Scientist: What surface does this nanobody cover on its target, the HigA family addiction module antidote protein from Enterobacterales?

The target sequence is: MRTKKAEPSTVGEILNEEFLKPMNMSLCKLAELTGMSYSRIRKIIIHNDPISIKEALLLAEVFHTDPDFWINLQNVHHYWHQKCN

The starting nanobody is: QVQLQESGGGLVQAGGSLRLSCAASGRTDSINTMGWFRQAPGKEREFVAAIFRSTGLTYDADSVKGRFAISRDNAKNTVYLQMNSLKPEDTAVYYCAAQTRPSGRFGPEEFDYWGQGTQVTVSS

In silico complex, binder last:
Amino acid sequence: MRTKKAEPSTVGEILNEEFLKPMNMSLCKLAELTGMSYSRIRKIIIHNDPISIKEALLLAEVFHTDPDFWINLQNVHHYWHQKCN
Amino acid sequence: QVQLQESGGGLVQAGGSLRLSCAASGRTDSINTMGWFRQAPGKEREFVAAIFRSTGLTYDADSVKGRFAISRDNAKNTVYLQMNSLKPEDTAVYYCAAQTRPSGRFGPEEFDYWGQGTQVTVSS
Repeated sequence: MRTKKAEPSTVGEILNEEFLKPMNMSLCKLAELTGMSYSRIRKIIIHNDPISIKEALLLAEVFHTDPDFWINLQNVHHYWHQKCN
Repeated sequence: QVQLQESGGGLVQAGGSLRLSCAASGRTDSINTMGWFRQAPGKEREFVAAIFRSTGLTYDADSVKGRFAISRDNAKNTVYLQMNSLKPEDTAVYYCAAQTRPSGRFGPEEFDYWGQGTQVTVSS
């Protein structure tokens, strides 16, 4: 029953808007760097699919973030839904 | 290339509220993330909060969670720190900082530009 203006940013949204776009990195290049399929990357970005721990660590390695940055981002989204209940 | 100017600091009673502002100028289109740090006398500079400019995603230090909120106004190239339920322990110089490349780390070494700081003093 959440409205979309109350929902926090997803992993896919942050990945695309705060990392890929500013770095001018294509989805093909991200696929090469992570070893993930292009199709999988599109599901994460376009469909906001949840990521696995392995995928979160691959993203952290590519973008040199803290190892837990991406999984914590996903968990914050889950926690937000719990608090709004 | 980027200049940051803090404002809004001052003296406030414990339990009170204060709102800090940080206006960015220069090559502001290069800014990815803005944030706030603080430094009390004799202590190291400590992360307080950060906000991604494009999406508005925020991060808060545990010590201020639930009491402080960072927000932004991209049209004015300004970020704000709303500080509520202030304690004497919040007394510090507060610094605005900016990252120009994406980073998922919020240590002071990850920020490229710094303001001059604004003093916040919380009296009991």

Colleague: A largely helical patch, where the target's hydrophobic Ile14, Phe19, Phe69 and Leu73 lie alongside its acidic Glu17, Glu18 and Asp66. The binder covers it with two loops, CDR2 and CDR3. Numbering is sequential along each chain, with no antibody scheme. Nothing here is measured; structures and outcomes alike are computed predictions.

Scientist: What do the binder swaps T55R and L57F do together?

Colleague: That mutant ranks about level with the start, which stays the incumbent, our best design so far. In CDR2, Arg55 keeps threonine's backbone hydrogen bond to target Glu18 but loses the side-chain one, and its packing narrows to target Glu17. Phe57 trades target Leu73 for Ser9 while keeping Ile14. Gains elsewhere, including a hydrogen bond from binder Tyr59 to target Asn72, may compensate.

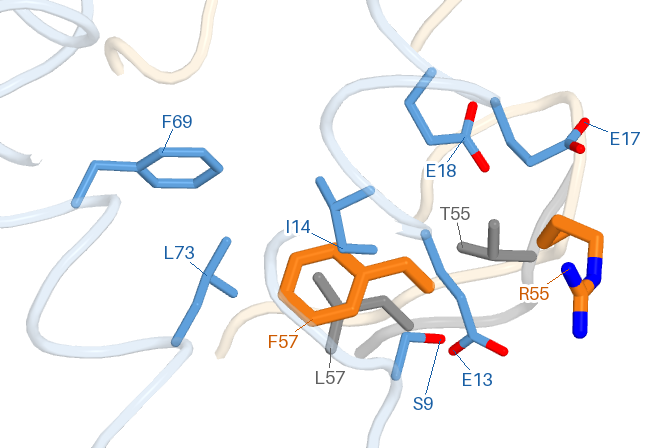
T55R and L57F near target Ile14, Glu17 and Glu18, with old side chains gray, new ones orange and target residues blue. The close-ups each come from a single predicted structure, whose polar contacts are dashed; some don't hold up in repeat predictions, and the text doesn't count them.

Scientist: And S54N?

Colleague: It ranks higher and becomes the incumbent. Serine offers only a backbone hydrogen bond to target Glu18. Asparagine keeps that, bonds to the backbone of target Glu17 and packs against both, so its longer polar side chain probably helps. Binder Phe52 also gains target Phe19, and binder Pro102 gains Glu18.

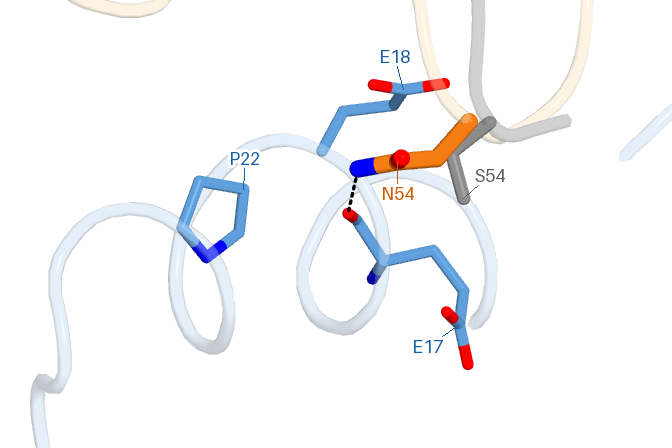
S54N beside target Glu17, Glu18 and Pro22.

Scientist: What about G104P with E110T, in CDR3?

Colleague: The pair ranks lower. Proline presses against target Phe19, Thr65 and Phe69, which glycine only grazes, while Thr110 loses glutamate's faint contact with target His64. Binder Phe52 loses both target phenylalanines, suggesting crowding, though neither swap is isolated.

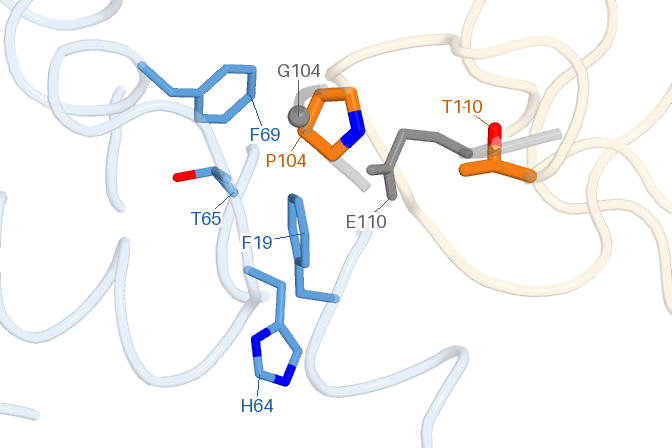
G104P and E110T with target Phe19, His64, Thr65 and Phe69.

Scientist: How does G56A fare?

Colleague: About the same, so glycine stays. Either residue at this CDR2 position merely brushes target Glu18, and the added methyl finds no partner.

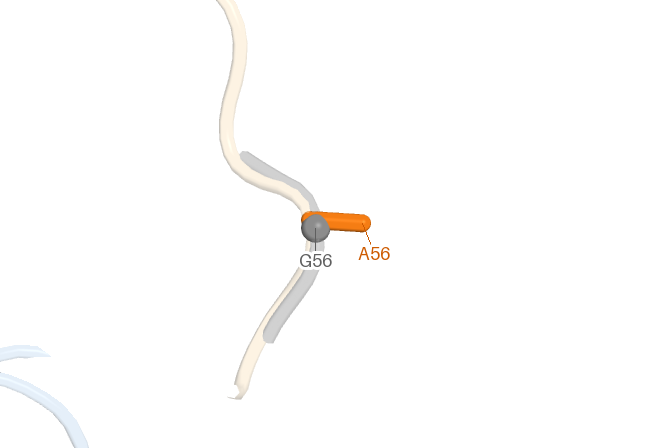
G56A, with no target residue near enough to draw.

Scientist: Y59K?

Colleague: The ranking hardly moves, and the incumbent stands. Binder Tyr59 rests against target Phe69, whereas lysine makes no lasting contact. That aromatic packing seems dispensable in this pose.

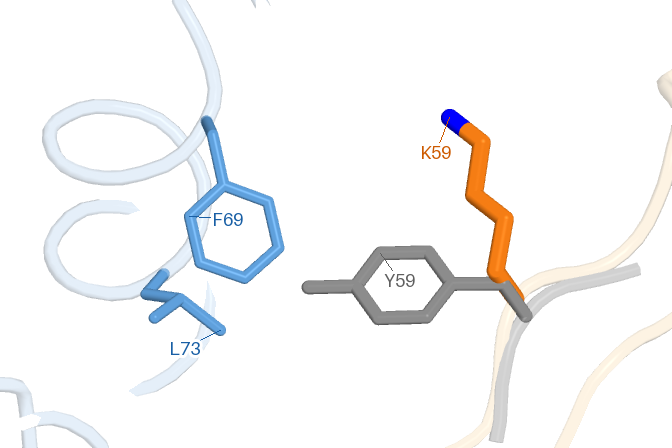
Y59K near target Phe69 and Leu73.

Scientist: What does T55R do alone?

Colleague: It ranks lower. Arginine adds a hydrogen bond to target Ser9 and a salt bridge to target Glu13, but again gives up the side-chain bond to Glu18. Threonine's compact hydroxyl contact may be worth more than those of a long, flexible side chain. The earlier, level mutant also differs at binder positions 54 and 57, which could mask that cost.

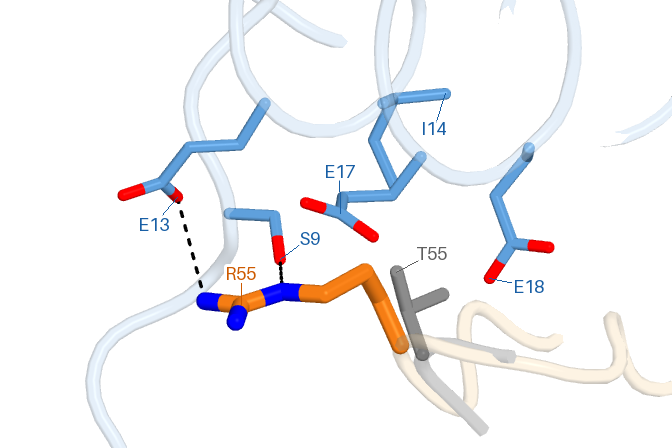
T55R among target Ser9, Glu13 and Glu18.

Scientist: And R53D with Y59H?

Colleague: Lower than the incumbent. Binder position 53 only skims target Glu18 either way, and His59 loses tyrosine's contact with target Phe69. Since Y59K loses that contact harmlessly, aspartate near an acidic surface is a plausible but unproven cause.

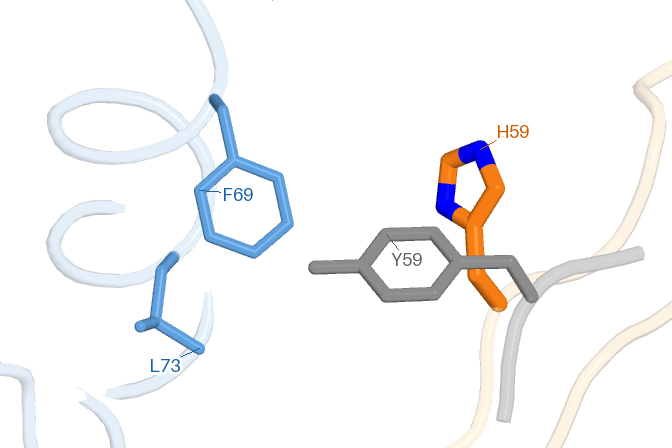
Y59H beside target Phe69 and Leu73.

Scientist: Where does N54K land?

Colleague: It ranks lower. Lysine retains the hydrogen bonds to target Glu17 and Glu18 but loses asparagine's packing against Glu17, and forms no salt bridge. Opposite charge apparently cannot replace fit.

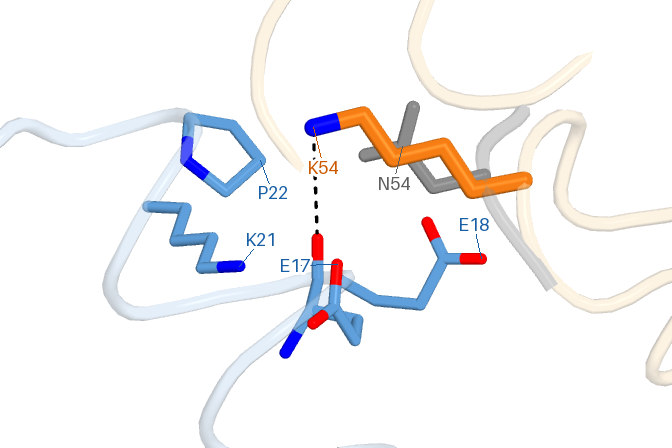
N54K near target Glu17, Glu18 and Lys21.

Scientist: What happens with F52S?

Colleague: That mutant ranks far lower. The binder's Phe52 ring lies against target Glu18, Phe19 and Phe69; with serine, no reliable binding arrangement is predicted. A small polar group presumably leaves that largely hydrophobic space unfilled.

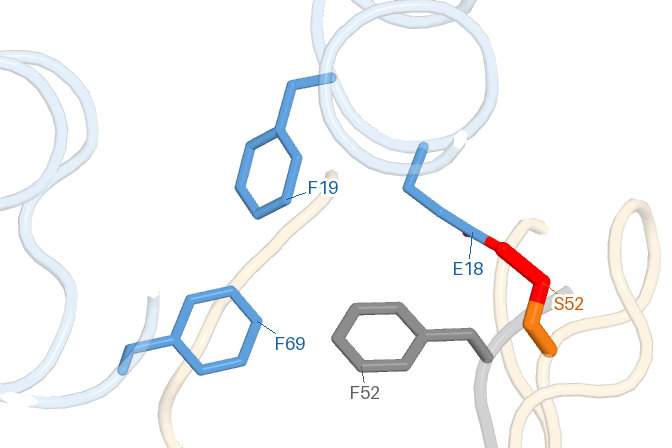
F52S with target Glu18, Phe19 and Phe69.

Scientist: And P102Y, in CDR3?

Colleague: Far lower as well. Proline nestles against target Glu18 and Phe19, while the tyrosine mutant cannot be placed with confidence. Extra bulk or the loss of proline's backbone constraint could be responsible.

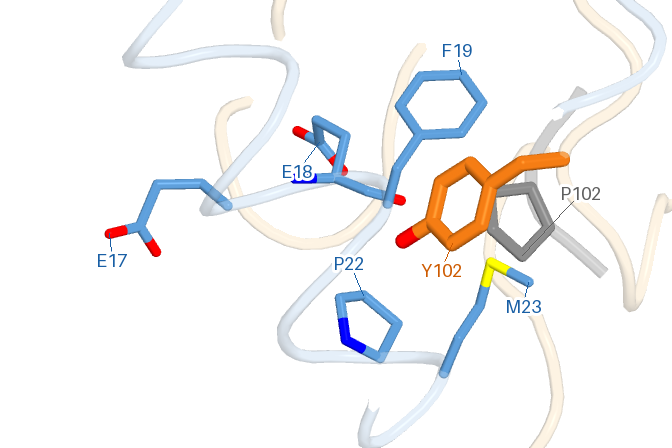
P102Y laid onto the earlier design's pose, near target Glu18, Phe19 and Met23.

Scientist: How about G56V?

Colleague: Valine ranks lower. Like glycine, it scarcely reaches target Glu18, so the contacts don't explain this. Since alanine is tolerated, the loop may have trouble accommodating a branched side chain.

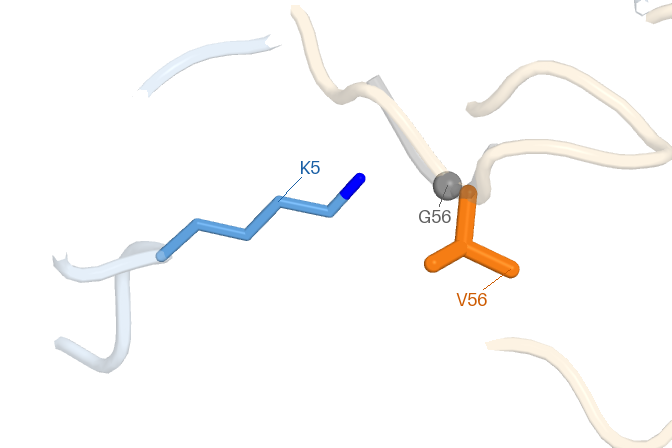
G56V near target Lys5.

Scientist: What does F52K give?

Colleague: A far lower rank. The ring's packing against target Glu18, Phe19 and Phe69 gives way to an uncertain pose. Lysine is long and could in principle pair with glutamate, yet fares like serine, suggesting a need for hydrophobic bulk.

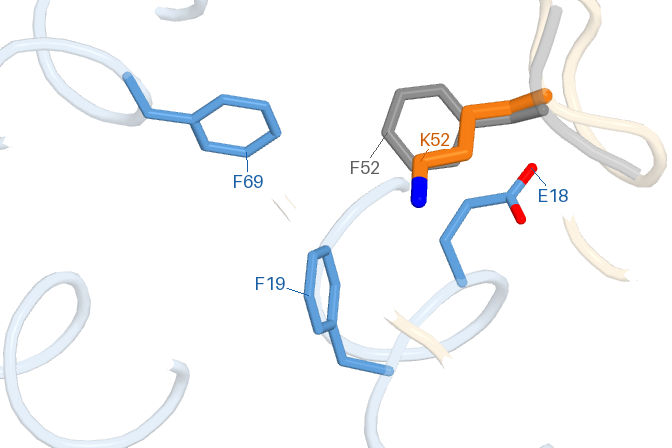
F52K beside target Glu18, Phe19 and Phe69.

Scientist: T58Q?

Colleague: Essentially a tie, so threonine remains. Neither side chain at this CDR2 position steadily engages the target, and a new hydrogen bond from binder Asn32 to target Glu18 brings no evident benefit.

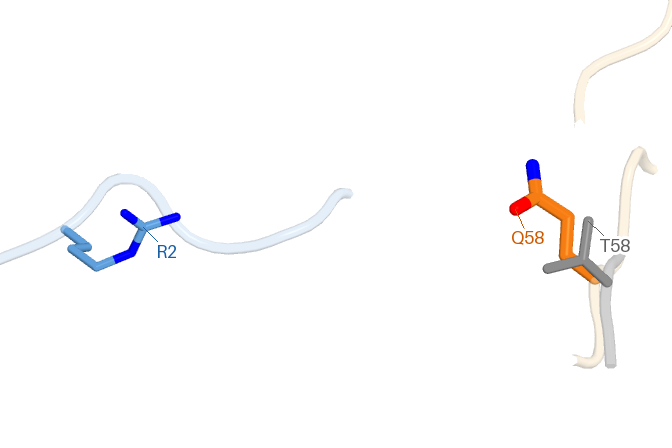
T58Q near target Arg2.

Scientist: What about G104Y?

Colleague: It ranks far lower. Binder Gly104 sits just against target Phe19, Thr65, Asp66 and Phe69, and tyrosine leaves no dependable pose. Together with the proline mutant, this suggests little room for a side chain.

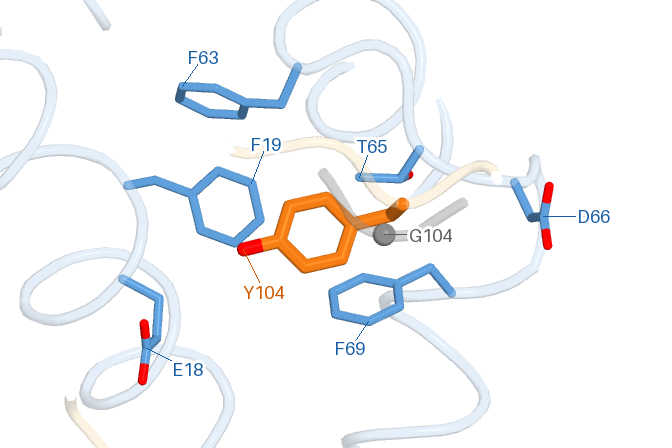
G104Y among target Phe19, Thr65, Asp66 and Phe69.

Scientist: And L57G?

Colleague: This one ranks higher and takes over as incumbent. Leucine packs against target Ile14, whereas glycine only grazes it and Ser9. The pose shifts: binder Phe52 trades target Phe19 for Ile14, binder Asn54 adds a hydrogen bond to target Glu18, and binder Tyr59 bonds to target Asn72. Binder Arg105 loses its salt bridge to target Asp66. Removing bulk seemingly lets CDR2 settle more favorably.

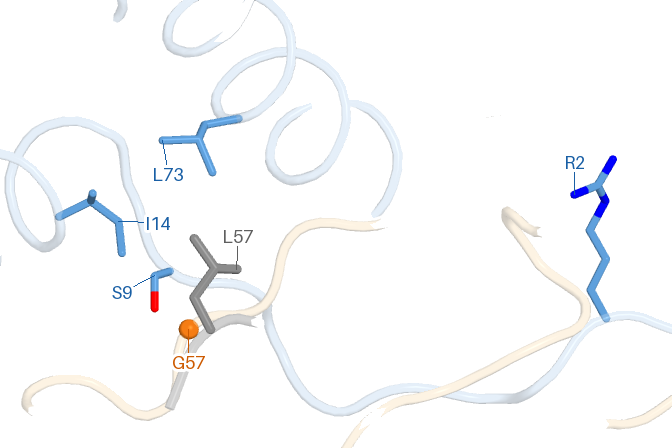
L57G near target Ser9, Ile14 and Leu73.

Scientist: How do R53P and Q99L fare together?

Colleague: They rank higher, and both join the incumbent. Pro53, like arginine, only brushes target Glu18, and CDR3 position 99 has no stable target contact before or after. Contacts don't explain the gain. Loop stiffening or better internal packing might, but neither swap can be credited alone.

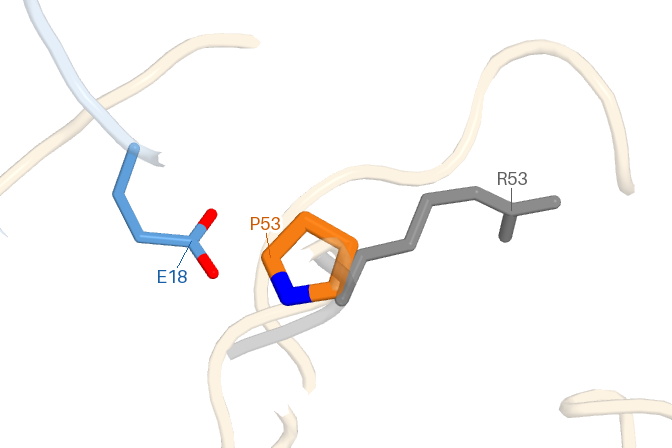
R53P beside target Glu18.

Scientist: What about P102E with F106E?

Colleague: The mutant ranks far lower. Binder Pro102 and Phe106 cover target Phe19 and Phe69 respectively, and with glutamates no convincing pose emerges. Charges probably suit those aromatic partners poorly, though the two effects cannot be separated.

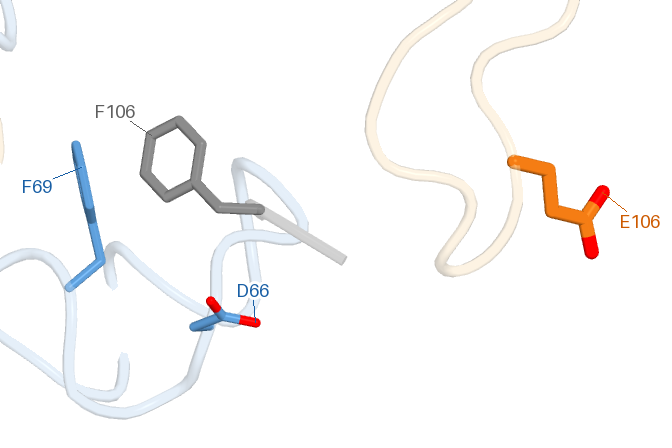
F106E laid onto the earlier design's pose, near target Asp66 and Phe69.

Scientist: And N54D?

Colleague: Far lower. Asparagine hydrogen bonds to target Glu18 and the backbone of Glu17, while the aspartate mutant has no trustworthy pose. Aspartate has nearly the same shape, but its side chain lacks a hydrogen bond donor and likely repels both glutamates.

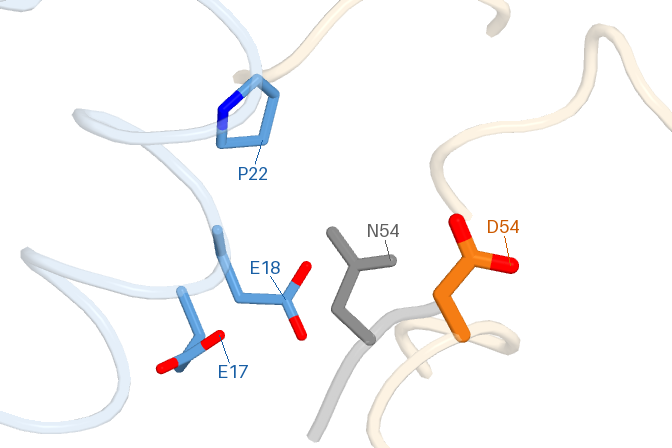
N54D laid onto the earlier design's pose, beside target Glu17 and Glu18.

Scientist: Which design is best overall?

Colleague: The one carrying R53P, S54N, L57G and Q99L. It ranks far higher than the start, and its interface is confidently predicted.

Its sequence is: QVQLQESGGGLVQAGGSLRLSCAASGRTDSINTMGWFRQAPGKEREFVAAIFPNTGGTYDADSVKGRFAISRDNAKNTVYLQMNSLKPEDTAVYYCAALTRPSGRFGPEEFDYWGQGTQVTVSS

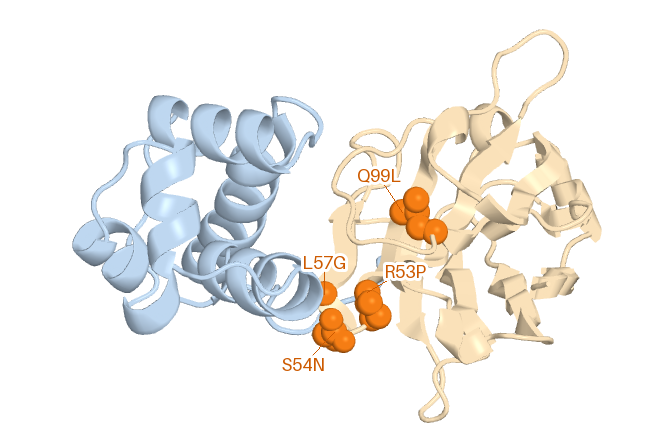
The whole final complex, with the target pale blue, the binder pale orange and side chains that differ from the start as orange spheres.

Scientist: So what does this target want from a binder?

Colleague: The predictions favor neutral hydrogen bond donors facing target Glu17 and Glu18, supplied by binder Asn54 and Thr55. Beside them, they favor hydrophobic cover: binder Phe52 on target Ile14 and Phe69, compact Pro102 on target Phe19, and probably binder Phe106 on Phe69. Glycine suits binder position 57, where it seems to make room, and 104, whose backbone bonds to that of target Asp66. Binder Pro53 and Leu99 are favored as a pair.

Binder Tyr59 bonds to target Asn72 and framework Asp60 forms a salt bridge with target Lys5, but their value in this pose is untested. The predictions argue against small polar or charged replacements at binder position 52, charge at 54 (especially negative), arginine alone at 55, valine at 56, and bulky rings at 102 or 104. Even beside the target's acidic residues, they favor close fit over added positive charge.